# An antibody Fv against a DUF86 domain-containing protein

The target is a DUF86 domain-containing protein from a Phycisphaerae bacterium. The site is mostly helical, with a few loop residues, and presents both nonpolar and charged side chains.

Target sequence: MVTPDDRMDVPIEQLLFLATECVRRAMTWAAMPAEKFARPEVQALAQAEDEFVHTYRTVLRLRAAEVVRVCERIGLRGCTAAMVRDNPFLVVMAIECQLERLHGGRE

Starting Fv: VH: EVQLQQSGTVLARPGASVKMSCEASGYDITMSLMHWVKQRPGQGLEWIGAIWPRRGLTSYIQKFKGKAKLTAVTSTTSVYMELSSLTNEDSAVYYCTLEDLLTGDSYWGQGTLVTVSA VL: EIVLTQSPVTLSVTPGDSVSLSCRASRDISSALHWFQQTSHESPRLLIKYASTRLSGIPSRFSGSGSGTDFTLSINSVETEDFGMYFCQQGYRMPYTFGGGTKLEIK

Co-folded model of the target and the binder:
Amino acid sequence: MVTPDDRMDVPIEQLLFLATECVRRAMTWAAMPAEKFARPEVQALAQAEDEFVHTYRTVLRLRAAEVVRVCERIGLRGCTAAMVRDNPFLVVMAIECQLERLHGGRE
Amino acid sequence: EVQLQQSGTVLARPGASVKMSCEASGYDITMSLMHWVKQRPGQGLEWIGAIWPRRGLTSYIQKFKGKAKLTAVTSTTSVYMELSSLTNEDSAVYYCTLEDLLTGDSYWGQGTLVTVSA
Amino acid sequence: EIVLTQSPVTLSVTPGDSVSLSCRASRDISSALHWFQQTSHESPRLLIKYASTRLSGIPSRFSGSGSGTDFTLSINSVETEDFGMYFCQQGYRMPYTFGGGTKLEIK
Repeated sequence: MVTPDDRMDVPIEQLLFLATECVRRAMTWAAMPAEKFARPEVQALAQAEDEFVHTYRTVLRLRAAEVVRVCERIGLRGCTAAMVRDNPFLVVMAIECQLERLHGGRE
Repeated sequence: EVQLQQSGTVLARPGASVKMSCEASGYDITMSLMHWVKQRPGQGLEWIGAIWPRRGLTSYIQKFKGKAKLTAVTSTTSVYMELSSLTNEDSAVYYCTLEDLLTGDSYWGQGTLVTVSA
Repeated sequence: EIVLTQSPVTLSVTPGDSVSLSCRASRDISSALHWFQQTSHESPRLLIKYASTRLSGIPSRFSGSGSGTDFTLSINSVETEDFGMYFCQQGYRMPYTFGGGTKLEIK
């Protein structure tokens, strides 16, 4: 019953924010102790998180042109649609870094 | 071009700790992920972990949790790895690597040789 | 953790031969598979990112293909500087992992 429009038919900026949160959670899962990770309830949550990662990668790749326009708007030069399709989450991290530079003022 | 300069060879005793460094020149490491990779003599590559300097977040493969600790100092564009409770199994070359957040390109330091002997 | 299995372990060839190196992932990693070369006592270098994208400065005799779980690095007409170790690495999710390597050696 889950459709892409339930979570992924949002403004590109909101999608990028959600993808950033997904990156943060993925790093948290990688840090989890093995004995806790083996527990059935944790495995169920990890499976759900894996589905979110897949979904965000897929949608960001489909909306790569919009991601490029965000990069252009914020002055992150050299971003291409191919780069977004290759590794959308890395581009998301780069966008976050650029936004912090802009909001943190001058270098 | 990005250049990664790693600290020099370490000779250590079992049970000691070592902290090695990696300095990036020509690049702001806050636009990268910094990784560490182990290579024992005549063997393959083992990914140890990564640090996202912008957020201070780290990730480690299970084998190295509690063994390796990664830190970054963005003002000097340096990252560090500390290995604790050294054993003979820790004798290896340790590479730092930079993964460019935009392109995904990978740049490697020259490696730091760590030798642990009784 | 995602396991990468490289084959063959060793490949003995004469300069001018064409070869293929295999990397198989324990799960679908889309196209997030990278190939590294390590010759002699040097640091590894990235040859191919995202299964098929050759980095600038890498000779055109190197090419990559595959997606999902099965990946191939091809070298057309091996040259003497190509002998050494080849590793695949997945960048699909942390923790990143490497394959065990394939040694390309002169017959």

Binder residues carry the prefix H: (heavy chain) or L: (light chain), and target residues carry none. Numbering runs sequentially along each chain and follows no antibody scheme. Each candidate is compared with the parent, the best design up to that point. All structures and changes in binding are computed, not measured.

## Heavy-chain loops and their light-chain neighbours

The first candidate is H:M31Y + H:W52M, and the predicted verdict is an impaired binder. In the parent, H:Met31 rests on Ala94 and Cys97, while H:Trp52 spans Met27, Met93 and Glu96. The candidate cannot be placed reliably on the target. Losing the broad indole ring and crowding H:31 are both plausible causes.

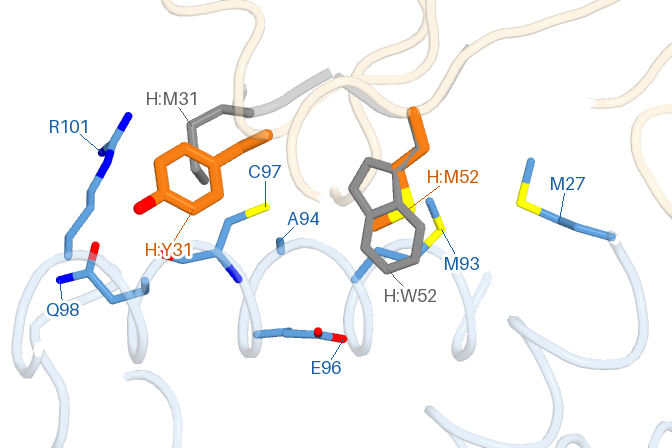
H:M31Y + H:W52M laid onto the parent's pose near Met27, Met93, Ala94, Glu96 and Cys97, with old side chains gray, new ones orange and target residues blue. Throughout, dashed lines are the polar contacts of just the one model drawn; some don't hold up in repeat predictions, and the text doesn't count them.

In the H:L33K + L:Y50G candidate, predicted recognition of the target is poorer. The parent sets H:Leu33 against Met93 and L:Tyr50 against Asp86 and Asn87. No trustworthy pose emerges, but lysine would bring charge to a nonpolar contact, and glycine removes a contacting side chain altogether.

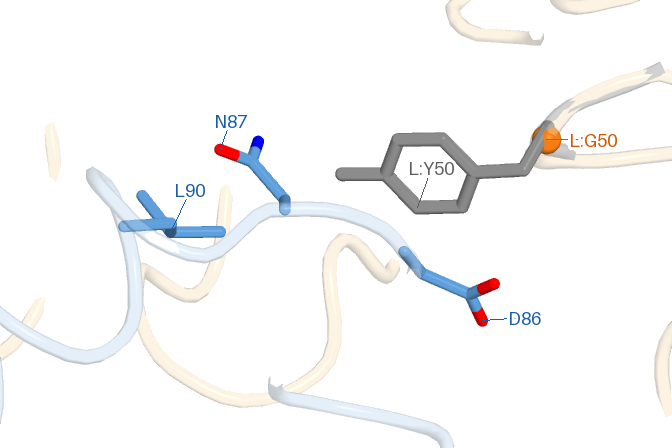
L:Y50G laid onto the parent's pose beside Asp86, Asn87 and Leu90.

H:S59R + H:G104S is expected to weaken binding. H:Ser59 only grazes Met27 and Ala30, as H:Gly104 does Leu90. Both mutations enlarge a small residue, so space may be limited, although the candidate's pose is too uncertain to show a clash.

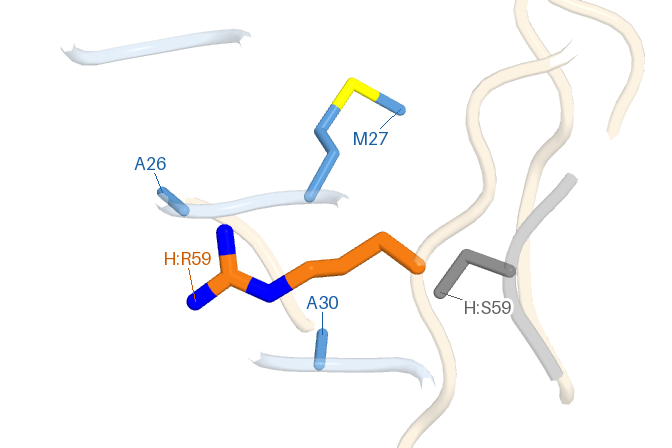
H:S59R with Ala26, Met27 and Ala30.

The H:D28A + H:L33M form is modelled to grip the target less tightly. Alanine cannot make the salt bridge that joins H:Asp28 to Arg101, and methionine replaces the branched leucine on Met93 with a more flexible chain. The new contacts are unresolved, and either mutation could be responsible.

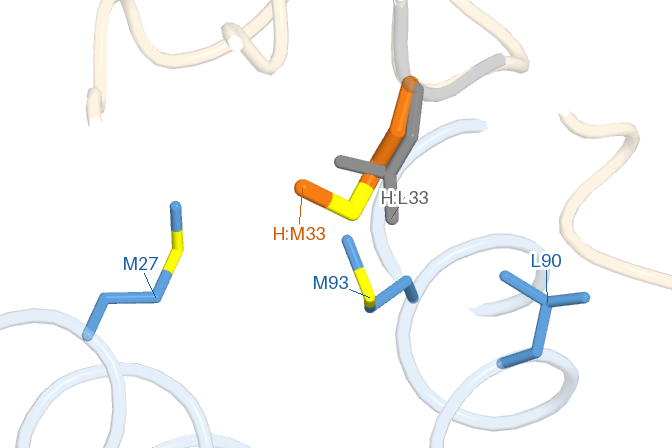
H:L33M laid onto the parent's pose near Met27, Leu90 and Met93.

## The charged residues facing CDR-H2 and CDR-L2

H:R55K pushes predicted binding upward. The arginine forms a salt bridge with Glu96, whereas the lysine pairs with both Glu96 and Glu100. Each lies close to the like-charged Arg24, so the gain probably comes from sharing one positive charge between two carboxylates. H:Lys65 also gains contact with Met32. This candidate becomes the parent.

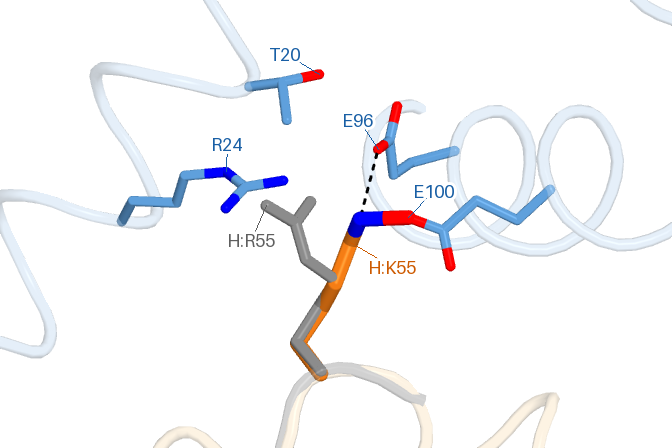
H:R55K with Arg24, Glu96 and Glu100.

Carrying L:T53E, the modelled complex appears less stable than the parent's. L:Thr53 has no lasting contact with the target, but glutamate puts a negative charge near Asp86. Repulsion is the likely cost, and threonine stays.

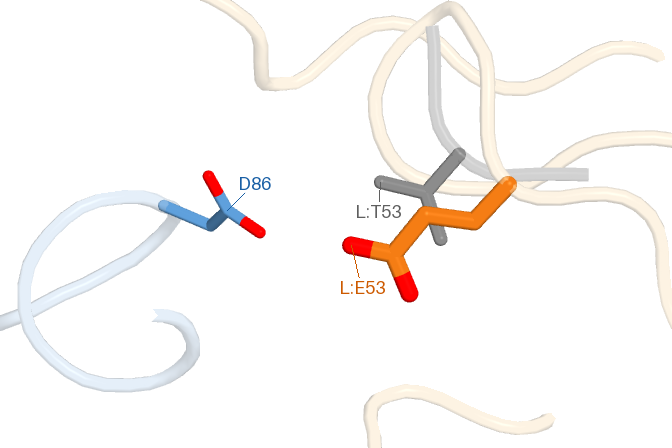
L:T53E with Asp86.

## The CDR3 loops and nearby positions

For H:L102E + L:R93H, the predicted verdict is a severely impaired binder. In the parent, H:Leu102 lies against Cys79, Met83 and Val91, and L:Arg93 forms a salt bridge with Asp50. The candidate has no dependable pose. A carboxylate should suit that nonpolar patch poorly, and the mostly neutral histidine is unlikely to keep the bridge.

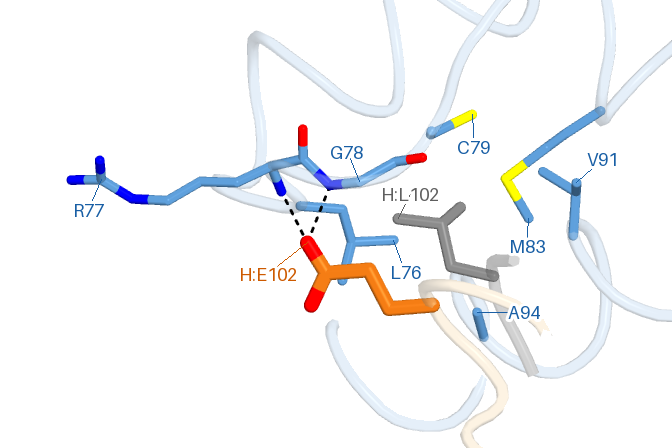
H:L102E with Leu76, Cys79, Met83, Val91 and Ala94.

With H:L33W + H:L102V, computed recognition is far poorer. The leucine on Met93 becomes much bulkier, while the one on Cys79, Met83 and Val91 becomes shorter. Both replacements are hydrophobic, which suggests that shape matters at one or both positions, though the model settles on no clear arrangement.

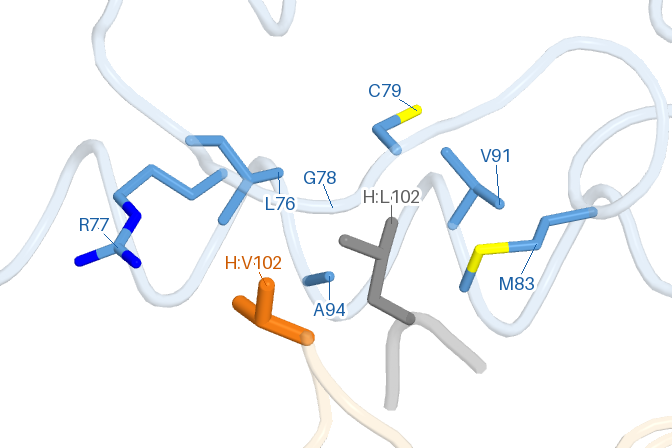
H:L102V with Leu76, Cys79, Met83, Val91 and Ala94.

H:E99Q + L:Y92W is expected to improve binding. H:Gln99 touches Leu90 as the glutamate does, and L:Trp92 keeps the tyrosine's packing and backbone hydrogen bond with Arg57. Elsewhere, H:Lys55 loses its packing against Glu100, so the contacts do not explain the gain. Removing a charge beside Leu90 may help, as may offering Arg57 a broader ring. Both mutations pass into the parent.

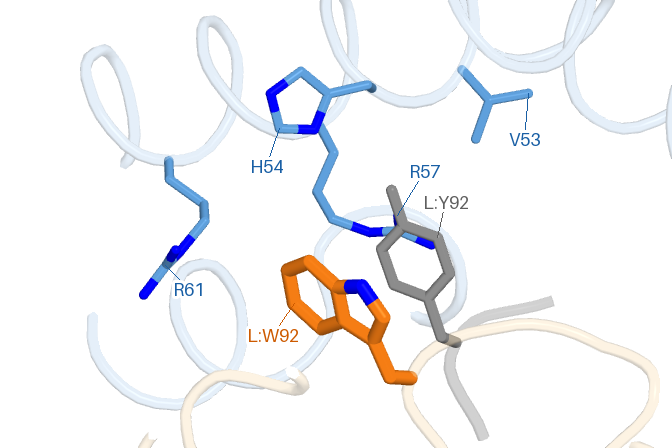
L:Y92W with Val53, His54, Arg57 and Arg61.

## Around Met27, Met93 and Asp50

The H:T58V form is predicted to grip the target about as tightly as the parent. Threonine and valine are similar in shape, and each merely brushes Met27 and Ala31. H:Tyr60 loses contact with Ala31 at no evident cost. The mutation is not kept.

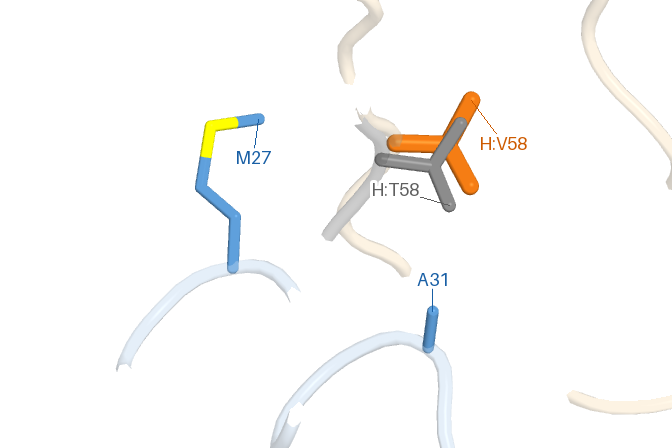
H:T58V with Met27 and Ala31.

H:L33V pushes predicted binding sharply downward. Valine still meets Met93, so no lost contact accounts for the drop. Lysine, methionine and tryptophan here also belong to poorer candidates, but only valine is tested alone. Together, these results suggest that the position needs leucine's particular reach and shape.

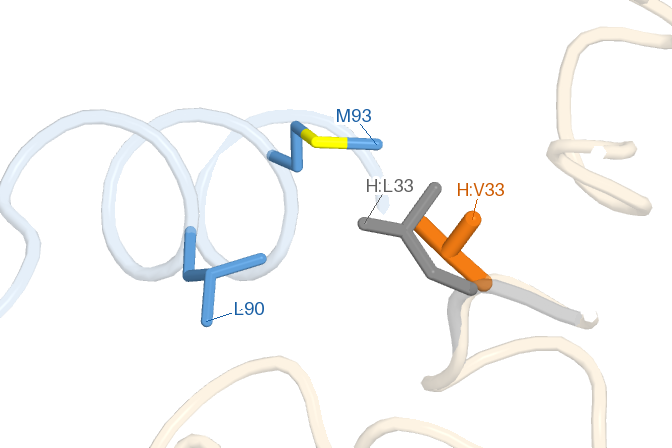
H:L33V with Leu90 and Met93.

Carrying H:T58V + L:R93V, the computed complex appears about as stable as the parent's. H:Val58 again skims Met27 and Ala31, while H:Tyr60 and H:Lys65 lose packing against Ala31 and Ala30, respectively. L:Val93 gives up the arginine's packing and salt bridge with Asp50, but also removes a positive charge near Arg57, and these effects may cancel. This tolerance hints that H:L102E is the more damaging half of H:L102E + L:R93H. The parent is unchanged.

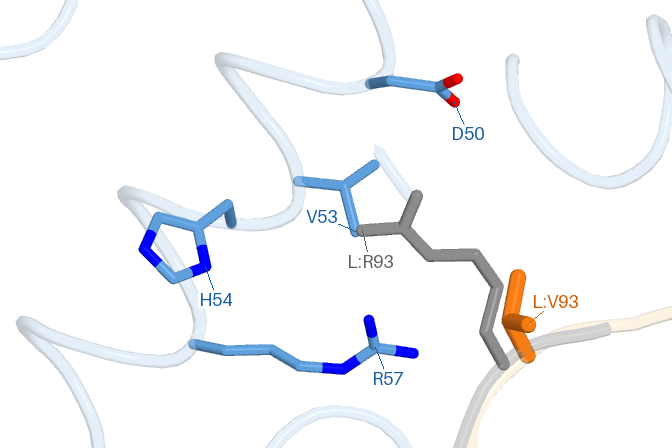
L:R93V with Asp50, Val53, His54 and Arg57.

For H:S59D, the computed verdict is an impaired binder. Aspartate sits against Ala30 more firmly than serine does, but H:Tyr60 loses contact with Ala31 and H:Gln62 with Ala34. Since arginine here also appears in a poorer candidate, a larger, charged residue of either sign may be unsuited to this nonpolar surface. Serine stays.

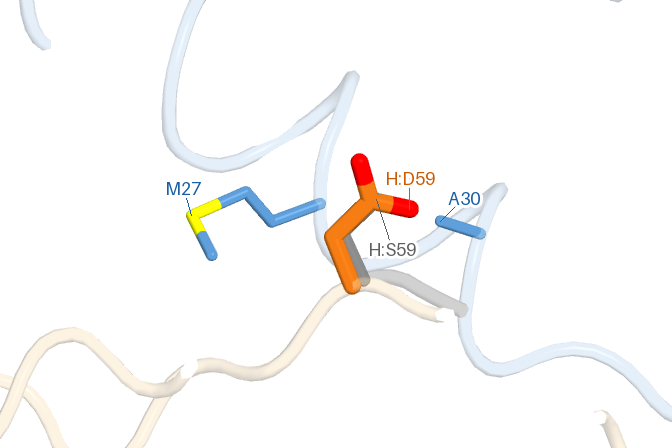
H:S59D with Met27 and Ala30.

## Along the target from Asn87 to Arg101

In the H:T30M + L:A32L candidate, predicted recognition is better. H:Thr30 lightly touches Cys97 and Arg101, and methionine grazes only Cys97. L:Leu32 reaches Asn87, whereas alanine has no steady partner. This new packing is a plausible source of the gain, but neither mutation is tested alone.

Other contacts shift too. H:Arg54 gains packing against Arg101 and H:Lys55 against Glu100, and L:Arg27 forms a salt bridge with Asp50. L:Gly91 loses its backbone hydrogen bond to Asn87, and H:Tyr60 and H:Lys65 lose packing against Ala31 and Ala30. Both mutations are carried forward.

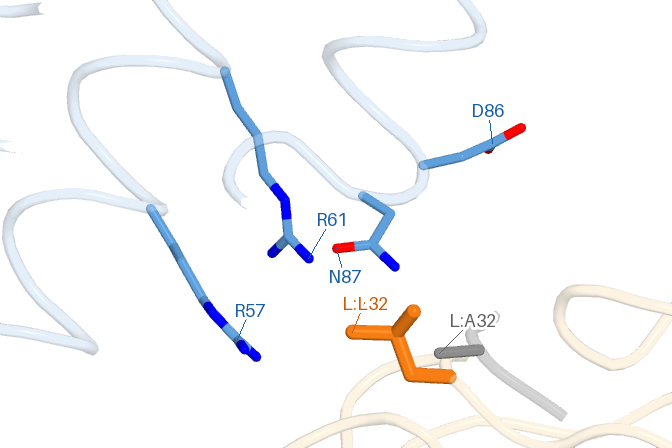
L:A32L with Arg57, Arg61, Asp86 and Asn87.

H:K55E + H:G104N is expected to weaken binding. H:Glu55 gains a salt bridge with Arg24, but now faces the like charges of Glu96 and Glu100, the lysine's partners. H:Asn104 settles against Leu90, which glycine hardly reaches, while H:Gln99 loses that contact. Packing is also lost between H:Arg54 and Arg101 and between L:Arg93 and Asp50. The charge reversal is a likely cause, though crowding at Leu90 may contribute.

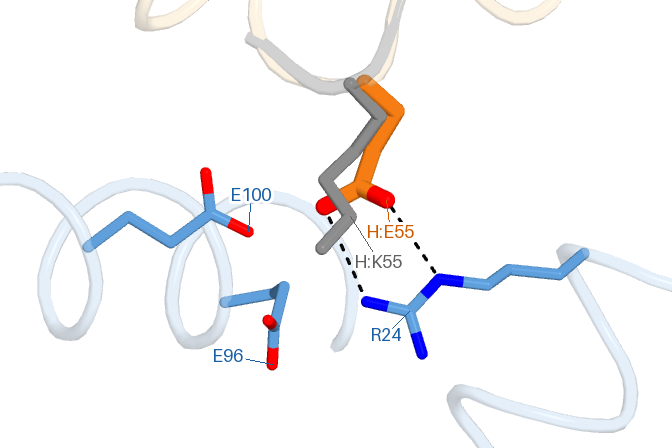
H:K55E with Arg24, Glu96 and Glu100.

## The interface as a whole

The best design carries H:T30M + H:R55K + H:E99Q + L:A32L + L:Y92W and is predicted to bind far better than the starting Fv, with a confidently modelled interface.

Final Fv: VH: EVQLQQSGTVLARPGASVKMSCEASGYDIMMSLMHWVKQRPGQGLEWIGAIWPRKGLTSYIQKFKGKAKLTAVTSTTSVYMELSSLTNEDSAVYYCTLQDLLTGDSYWGQGTLVTVSA VL: EIVLTQSPVTLSVTPGDSVSLSCRASRDISSLLHWFQQTSHESPRLLIKYASTRLSGIPSRFSGSGSGTDFTLSINSVETEDFGMYFCQQGWRMPYTFGGGTKLEIK

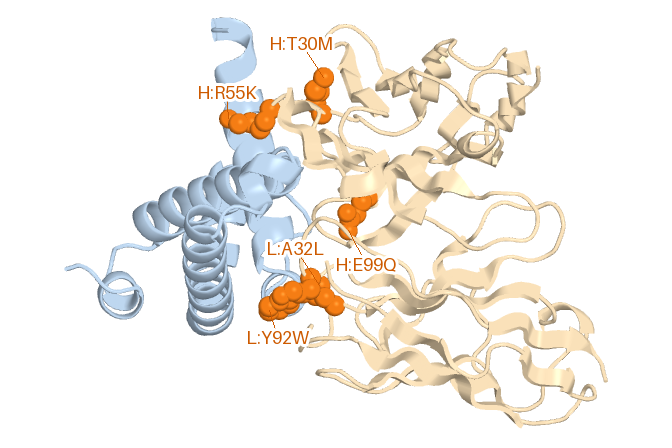
The whole final complex, with the target pale blue, the binder pale orange and side chains that differ from the start as orange spheres.

The predictions favor a closely fitted nonpolar centre. Leucine at H:33, against Met93, has the most direct support. Paired mutations also argue for keeping the aromatic H:Trp52 across Met27 and Met93, and H:Leu102 against Cys79 and Val91. H:Leu101 covers Leu90, Met93 and Ala94 in the model, although it is never varied.

Around this centre, the predictions favor lysine at H:55, where it can pair with both Glu96 and Glu100. They also favor two combinations: neutral H:Gln99 on Leu90 with the large ring of L:Trp92 on Arg57, and L:Leu32 on Asn87 with H:Met30. Valine is tolerated at H:58 and, alongside it, at L:93.

The changes to avoid are acidic residues at L:53, H:59 and probably H:55, and any reshaping of H:Leu33. On the weaker evidence of paired mutations, the predictions also discourage shortening or charging H:Leu102 and adding a side chain at H:Gly104.